Reshaping a nanobody against a uracil-DNA glycosylase family protein

The target was a protein from Alphaproteobacteria in the uracil-DNA glycosylase family, whose best-known members remove uracil from DNA. The sequence used here may represent a single domain of it.

Target sequence: EQERALIKPPLTVALGATAARSLTGKTVTISRAREAPLTLADGSECWVTVHPSFLLRIPEEDRKAAERARFVEDLRRIKARAEELTS

The binder was a nanobody of 124 residues, numbered here sequentially along the chain rather than by an antibody scheme.

Starting nanobody: QVQLVESGGGLVQAGGSLRLSCAASRRLSSFKDIAWFRQAPGKEREFVAKIRWSDGSTTYGDSVKGRFTISRDKGKNTVYLQMDSLKPEDTAVYYCAATLYRVVGVGGDVYNYWGQGTQVTVSS

In silico complex, binder last:
Amino acid sequence: EQERALIKPPLTVALGATAARSLTGKTVTISRAREAPLTLADGSECWVTVHPSFLLRIPEEDRKAAERARFVEDLRRIKARAEELTS
Amino acid sequence: QVQLVESGGGLVQAGGSLRLSCAASRRLSSFKDIAWFRQAPGKEREFVAKIRWSDGSTTYGDSVKGRFTISRDKGKNTVYLQMDSLKPEDTAVYYCAATLYRVVGVGGDVYNYWGQGTQVTVSS
Repeated sequence: EQERALIKPPLTVALGATAARSLTGKTVTISRAREAPLTLADGSECWVTVHPSFLLRIPEEDRKAAERARFVEDLRRIKARAEELTS
Repeated sequence: QVQLVESGGGLVQAGGSLRLSCAASRRLSSFKDIAWFRQAPGKEREFVAKIRWSDGSTTYGDSVKGRFTISRDKGKNTVYLQMDSLKPEDTAVYYCAATLYRVVGVGGDVYNYWGQGTQVTVSS
């Protein structure tokens, strides 16, 4: 069981639509792809979230803070999933 | 929970050597990369070296290339940083760091596990 988990390809995090497209070969809508992981050609999970530069460009402070919090939560969920896959 | 623990820091004279160790609460083989960073007072954290656990390939920061060696010991579940020809500018807190996953869309690697650090002081 543990040896099988160590053989699997590592989880991939795509930051932004360009990264997601390069990994999947398809145009990716971040708001939709962010809800659930994608599966790459090698069978590994791909989790998509925003590029950090997007957060810097949000002009409204309340929205910027909310998007930053969501980005941090995305990363926490991804880390937890990666730990599950390698346990 | 994953914990990384550094050891081997201390005071050493310039020109001397020191070996740092990084141990983890789980098998290091479960990580993609293990790396060393350092931070001197008043400076930003600096990449020192990294090793990919799977194939042992290494990458070094320019300031340490040729003097420092990162290595792994699979049997001891440990990553080492051998530091030779130490200089006063190598004085810093040294951190072990690791990640479980690949990141695409930014330059460089993202590390989401960090040790508490170990102090290295190089006296002139």

The site on the target centered on a strand running from Thr12 to Leu15, preceded by the loop residues Pro10 and Leu11. Helices contributed Ala19 and Leu23, along with a stretch from Leu75 to Thr86 that included the charged Lys79 and Glu83. His51 lay in another loop. The starting nanobody met this surface mainly through its CDR3 loop, with one contact from CDR1.

All structures and changes in binding described here were computed, and none has been tested by experiment. In each round, a script made one or two replacements in the best design so far, called the baseline, and the variant was compared with it.

Round 1 tried N112W in CDR3, and the modelled interface deteriorated sharply. The nanobody's Asn112 had rested against the target's Lys79 and formed a backbone hydrogen bond with it. Tryptophan gave up both interactions and leaned on Leu75 instead. A large aromatic ring is a reasonable partner for leucine, but in these surroundings it apparently could not settle without sacrificing the hold on Lys79. The starting design remained the baseline.

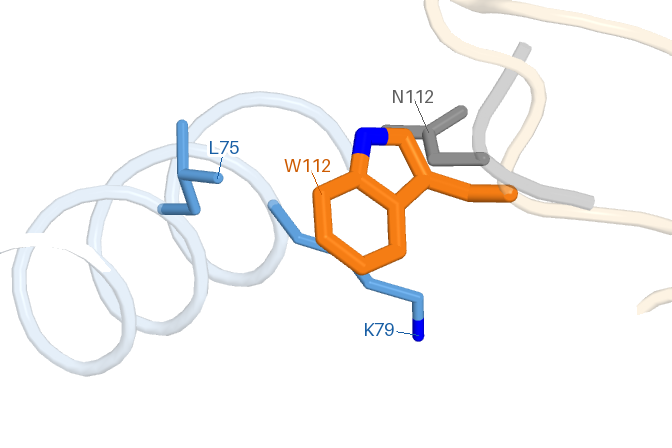
N112W beside the target's Leu75 and Lys79, with the old side chain in gray, the new one in orange and target residues in blue. In every panel, a dashed line is a polar contact in that particular model; some don't hold up in repeat predictions, and the text doesn't count them.

With Y113R in round 2, predicted binding was greatly reduced. Tyr113, in CDR3, had lain against the target's Lys79 and Glu83 while hydrogen bonding to the glutamate. Arginine formed a salt bridge with Glu83, but the snug contact with both residues disappeared, and the nanobody's Leu100 also lost touch with Glu83. An exposed charge pair, which competes with water, was probably poor compensation for a well-seated ring.

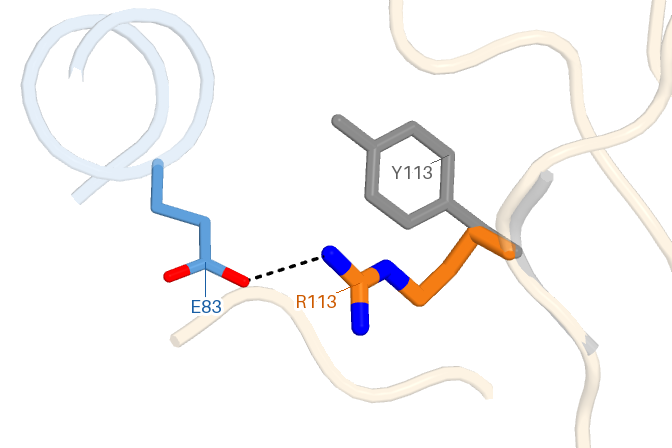
Y113R and the target's Glu83, with the old binder laid onto the new pose.

Round 3 introduced G105L, and the modelled interface deteriorated severely. The backbone of Gly105 in CDR3 had made a hydrogen bond to the target's His51. With leucine there, the nanobody could not be placed reliably, so no new contacts could be read. Glycine fits tight spaces and permits backbone angles that other residues resist, and either property may have mattered here.

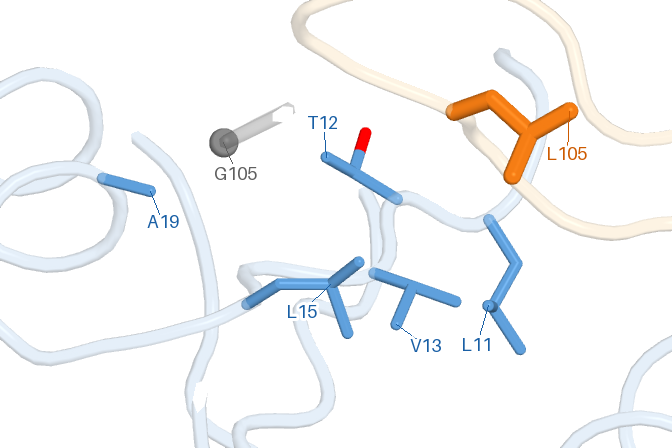
G105L near the target's Leu11 to Val13, Leu15 and Ala19, with the variant laid onto the earlier design's pose.

In round 4, Y101V improved predicted binding. Tyr101 in CDR3 had touched the target's Leu11, Val13 and Ile78, whereas valine kept Leu11 and Val13 and no longer reached Ile78. A lost contact does not by itself explain a gain. Possibly the compact side chain fitted this hydrophobic patch with less crowding, and valine's preference for an extended backbone may have suited a position beside the target's strand. This variant became the baseline.

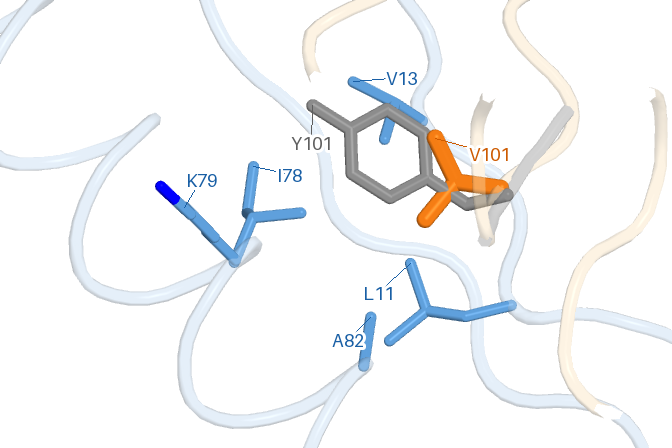
Y101V among the target's Leu11, Val13, Ile78, Lys79 and Ala82.

Round 5 combined K32Y/N112W, and the modelled interface improved. In CDR1, tyrosine sat against the target's Pro10, as lysine had before it. In CDR3, Asn112 had by now only grazed Lys79, and tryptophan settled against both Ile78 and Lys79. The gain came even though Gly105 lost its hydrogen bond to the target's His51 and Val106 lost contact with Leu15.

The same tryptophan had fared badly in round 1, when Tyr101 still lay against Ile78. Shrinking that tyrosine may have freed space for the new ring, although this round alone could not separate its contribution from that of Tyr32. Both replacements joined Val101 in the baseline.

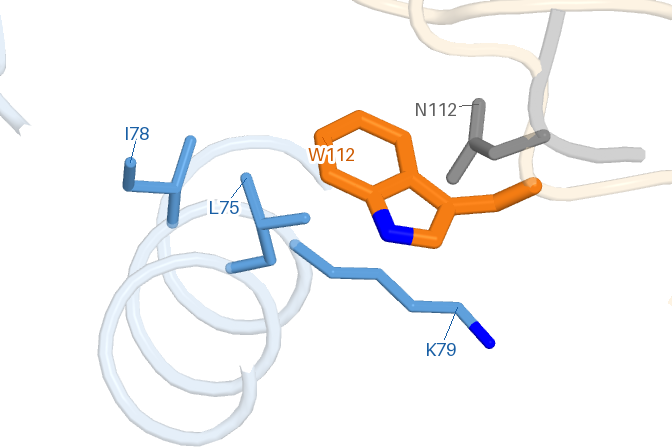
N112W with the target's Leu75, Ile78 and Lys79.

The pair R102L/Y113D, in round 6, brought a large reduction in predicted binding. Arg102 in CDR3 had touched the target's Thr12 and made backbone-to-backbone hydrogen bonds with Leu11 and Val13, as neighboring strands do in a sheet. In the variant, the nanobody sat differently, that pairing was gone and Leu102 lay against Thr86. Asp113 formed a salt bridge with Lys79 in place of the tyrosine's contacts.

The nanobody's Phe31 and Val106 found new partners in Thr86 and Ala19, but Tyr32 left Pro10, and Leu100 left Ala82 and Glu83. The rearrangement could not be assigned to either replacement alone, and neither was kept.

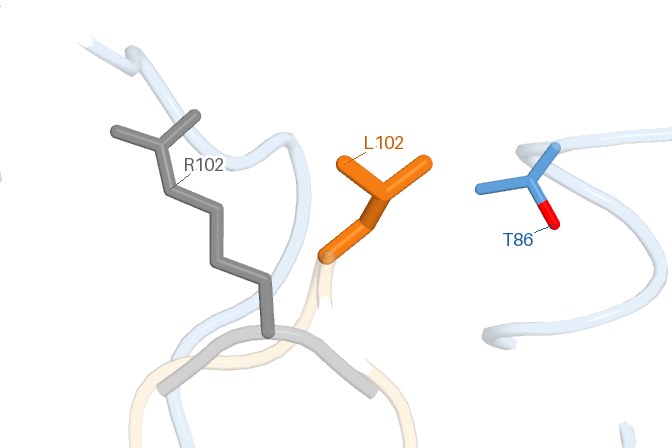
R102L and the target's Thr86, with the old binder laid onto the new pose.

Round 7 tested V103F in CDR3, which reduced predicted binding. Valine had rested on the target's Leu15, and phenylalanine touched both Leu15 and Val13. Elsewhere, Arg26 gained a hydrogen bond to the backbone of the target's Thr86, and Tyr113 moved into closer contact with Glu83. These added contacts did not explain the decline, though a bulky ring may have been awkward within the strand-paired segment.

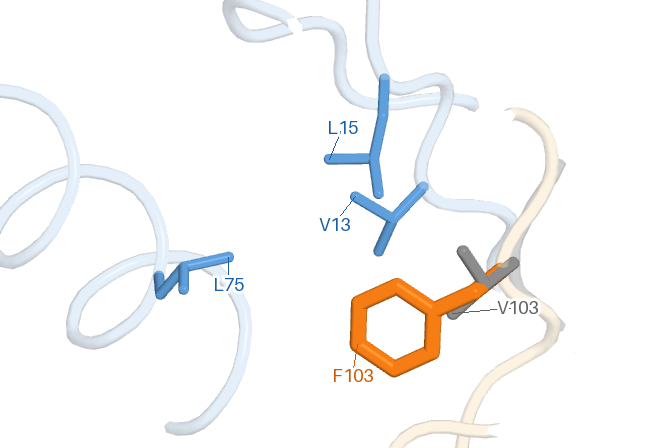
V103F beside the target's Val13, Leu15 and Leu75.

The modelled interface also deteriorated with Y113E in round 8. Where tyrosine had bridged the target's Lys79 and Glu83, glutamate made no lasting contact. It could in principle have paired with the lysine, but it also brought a negative charge near Glu83. The nanobody's Asp109 picked up a contact with Phe71, while Leu100 lost Thr86 and Val103 lost Leu15, suggesting that the disturbance spread along CDR3.

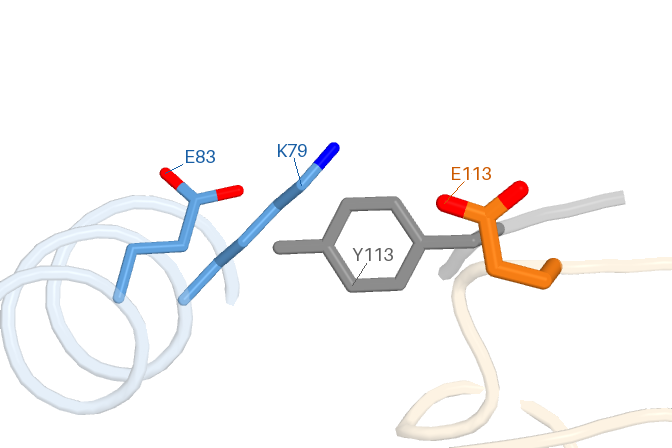
Y113E near the target's Lys79 and Glu83.

Round 9 made the conservative replacement V110I, and predicted binding improved. Val110 in CDR3 had not consistently reached the target. Isoleucine, longer by one carbon, made contact with Val13, which the nanobody's Val101 also touched. The extra reach probably filled out this hydrophobic patch while preserving valine's branched shape near the backbone. Ile110 was carried into the baseline.

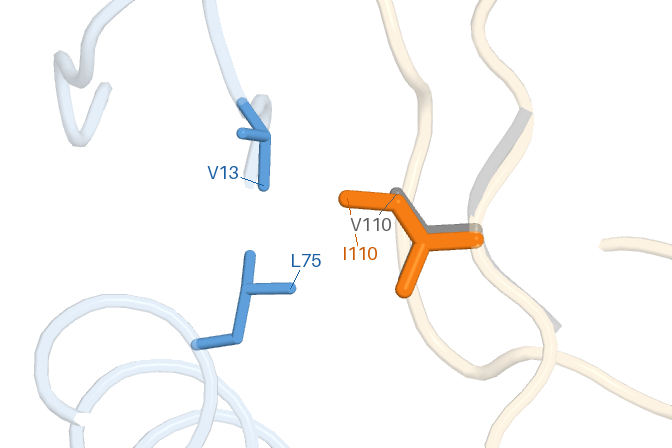
V110I with the target's Val13 and Leu75.

After G108D in round 10, the modelled interface deteriorated. Gly108 in CDR3 had only brushed the target's Leu15, and aspartate found no stable partner. Asp109 gained a contact with the target's Phe71, but Ile110 came away from Val13. Losing glycine's flexibility, or placing a second negative charge next to Asp109, may have reshaped this part of the loop.

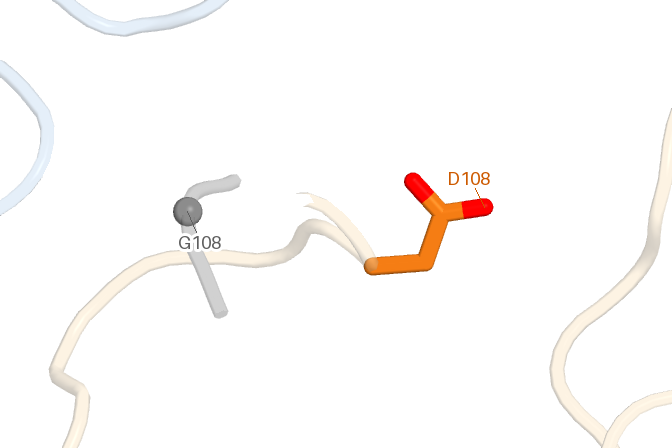
G108D, with the old binder laid onto the new pose and no target residue close enough to be drawn.

Round 11 tried R26N in CDR1 and left predicted binding essentially unchanged. Arginine had made a hydrogen bond to the target's Thr86, while the shorter asparagine made no persistent contact. That bond at the edge of the site therefore seemed to contribute little. With no clear gain, the baseline kept Arg26.

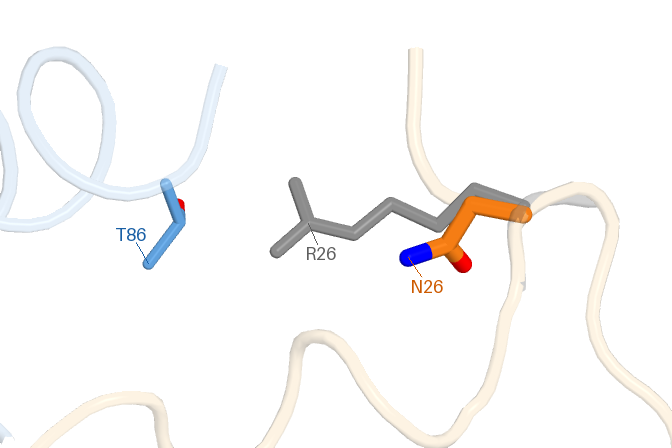
R26N near the target's Thr86.

In round 12, Y113K made the modelled interface deteriorate markedly. Like arginine before it, lysine formed a salt bridge with the target's Glu83 but did not reproduce the tyrosine's contact with Lys79. The nanobody also changed its seating. Phe31 moved against the target's Lys8, Pro9 and Pro10, while Tyr32 lost Pro10, Arg102 lost Thr12, and Val106 lost the backbone hydrogen bond it had been making to His51. Tyr113 may thus have helped to orient the whole binder.

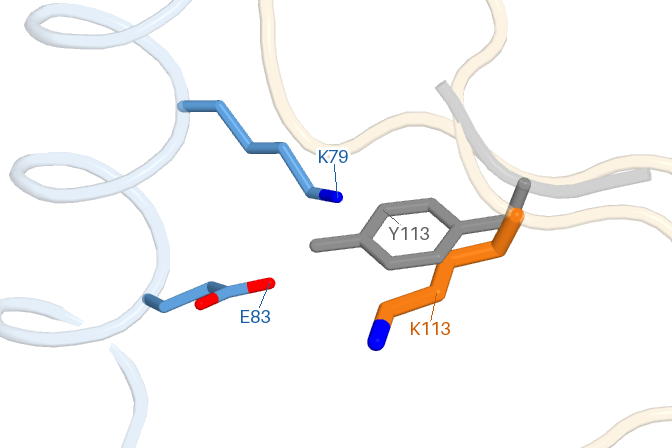
Y113K beside the target's Lys79 and Glu83.

Y113H followed in round 13, and predicted binding was again much reduced. Histidine retained an aromatic ring and the ability to hydrogen bond, yet it made only glancing contact with the target's Glu83 and none with Lys79. It was probably too short to do what tyrosine did, which was to lay a ring along the lysine while extending a hydroxyl to the glutamate.

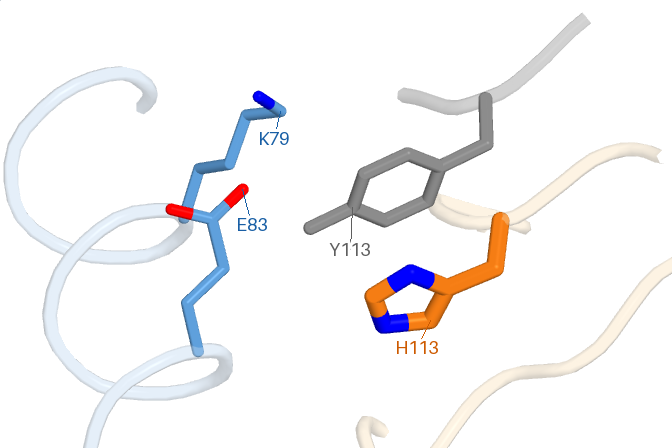
Y113H with the target's Lys79 and Glu83.

Round 14 paired R102S/V106I in CDR3, and the modelled interface deteriorated. Ser102 preserved the backbone pairing with the target's Leu11 and Val13, but touched Pro9 where arginine had touched Pro10 and Thr12. Ile106 nestled against Leu15, His51 and Pro52, and the backbone hydrogen bond to His51 passed from position 106 to Gly105. Meanwhile, Tyr32 slid from Pro10 to Pro9, and Ile110 lost Val13. The new contacts evidently did not offset the losses, though the cost could not be divided between the two replacements.

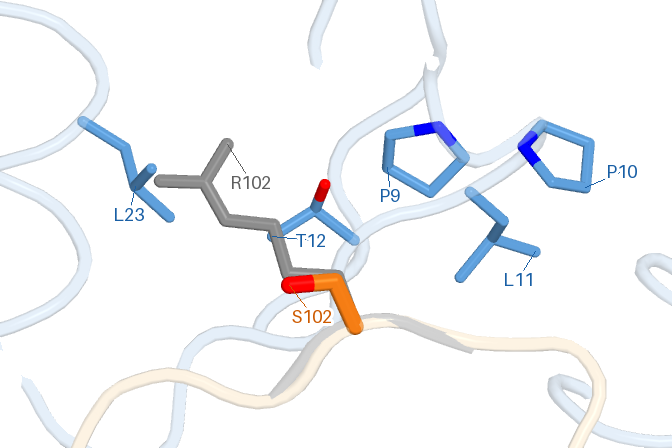
R102S among the target's Pro9, Pro10, Leu11, Thr12 and Leu23.

Predicted binding was steeply reduced by R26E in round 15. Glutamate lost the hydrogen bond to the target's Thr86 and made no regular contact of its own. Asparagine had lost the same bond without penalty, so the contacts alone could not account for this result. A likelier cause was the negative charge, brought toward a target helix that already carried Glu83 and Glu84.

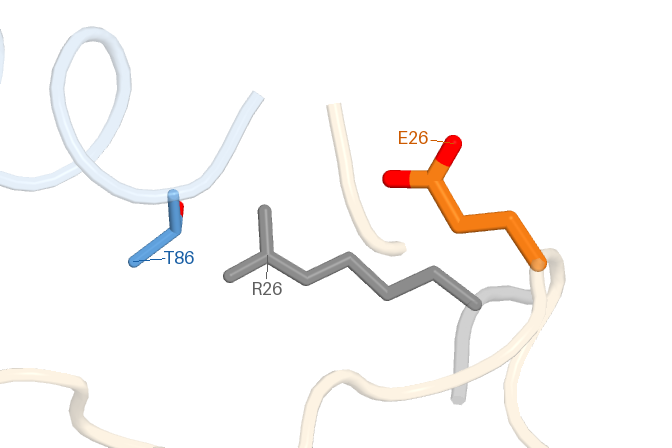
R26E near the target's Thr86.

Round 16 tested R102Y, and the modelled interface deteriorated. Tyrosine maintained the backbone hydrogen bonds to the target's Leu11 and Val13 and the contact with Thr12, but missed Pro10. Since the strand pairing survived, the side chain itself appeared to matter. Arginine's long, flexible chain may have followed this surface better than a rigid ring could.

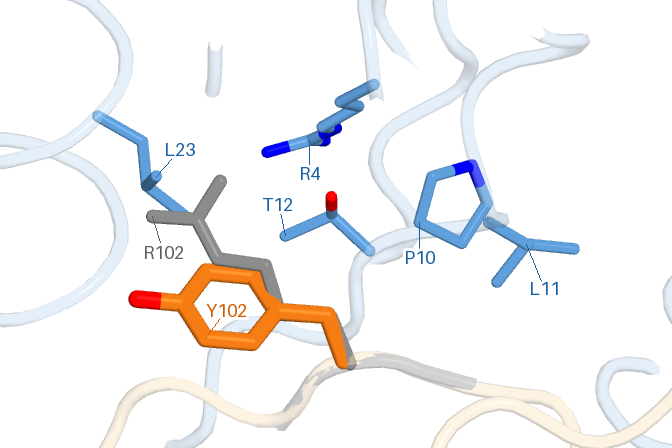
R102Y with the target's Arg4, Pro10, Leu11, Thr12 and Leu23.

With V104P in round 17, predicted binding was reduced. Val104 in CDR3 had made backbone hydrogen bonds with the target's Val13 and Leu15 while its side chain met Ala19 and Leu23. Proline touched Thr12 and Leu23, but lost Ala19 and the backbone bonds, and Arg102 lost its contact with Thr12. Proline has no amide hydrogen to donate and constrains the backbone, which likely made it a poor fit for strand pairing.

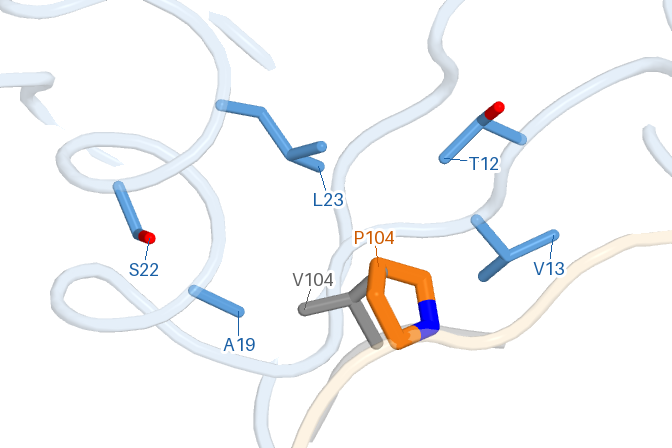
V104P among the target's Thr12, Val13, Ala19, Ser22 and Leu23.

Round 18 restored the original asparagine with W112N, and the modelled interface deteriorated. Asn112 still touched the target's Lys79 but did not reach Ile78, and a new contact between the nanobody's Ile110 and Leu75 did not make up the difference. This single replacement showed that tryptophan was favored in the updated background, probably because its broad ring covered both Ile78 and the hydrocarbon part of Lys79.

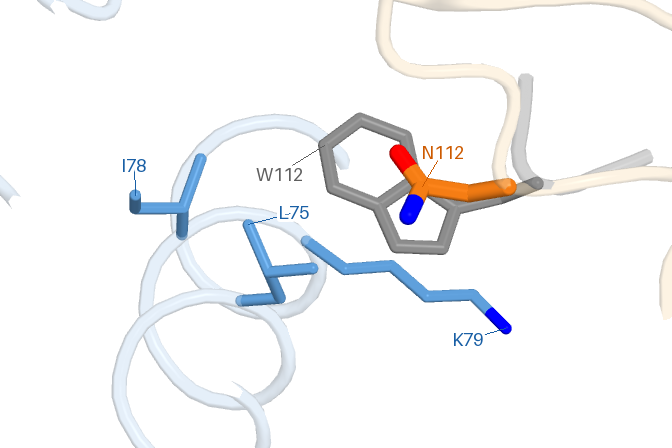
W112N beside the target's Leu75, Ile78 and Lys79.

The best design overall was the baseline established in round 9, carrying K32Y/Y101V/V110I/N112W. Its predicted binding was greatly improved over the start, and its interface was modelled with confidence.

Final nanobody: QVQLVESGGGLVQAGGSLRLSCAASRRLSSFYDIAWFRQAPGKEREFVAKIRWSDGSTTYGDSVKGRFTISRDKGKNTVYLQMDSLKPEDTAVYYCAATLVRVVGVGGDIYWYWGQGTQVTVSS

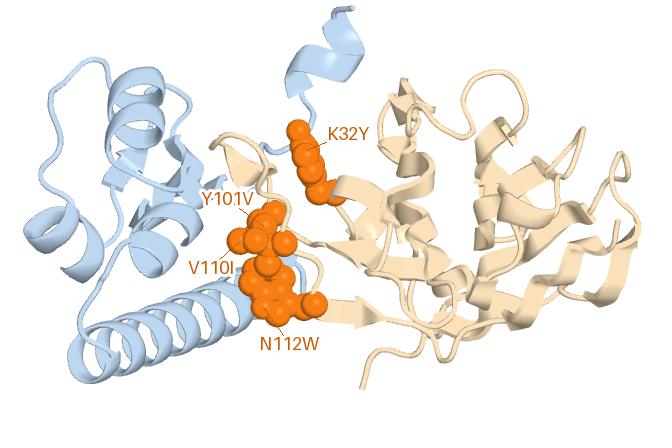
The whole final complex, with the target in pale blue, the binder in pale orange and the side chains that differ from the start as orange spheres.

Taken together, the predictions favored a binder whose CDR3 paired backbone to backbone with the target's Leu11, Val13 and Leu15, through Arg102 and Val104. Around that strand they favored modest aliphatic side chains: valine at binder positions 101, 103 and 104, and isoleucine at 110 to reach Val13. Along the target's helix, Leu100 covered Ala82, Glu83 and Thr86, and Tyr113 did better between Lys79 and Glu83 than every alternative tried. Tryptophan at 112 suited Ile78 and Lys79, but helped only in a background that included Val101 and Tyr32. That tyrosine lay against Pro10, though its own contribution was never isolated.

The predictions argued against aromatic rings at binder positions 101 to 103, proline at 104, leucine in place of Gly105, and acidic residues at 26 or 108. They also argued against trading Tyr113 for a salt bridge. On this target, they favored intact strand pairing and closely fitted side chains over simply adding bulk or charge.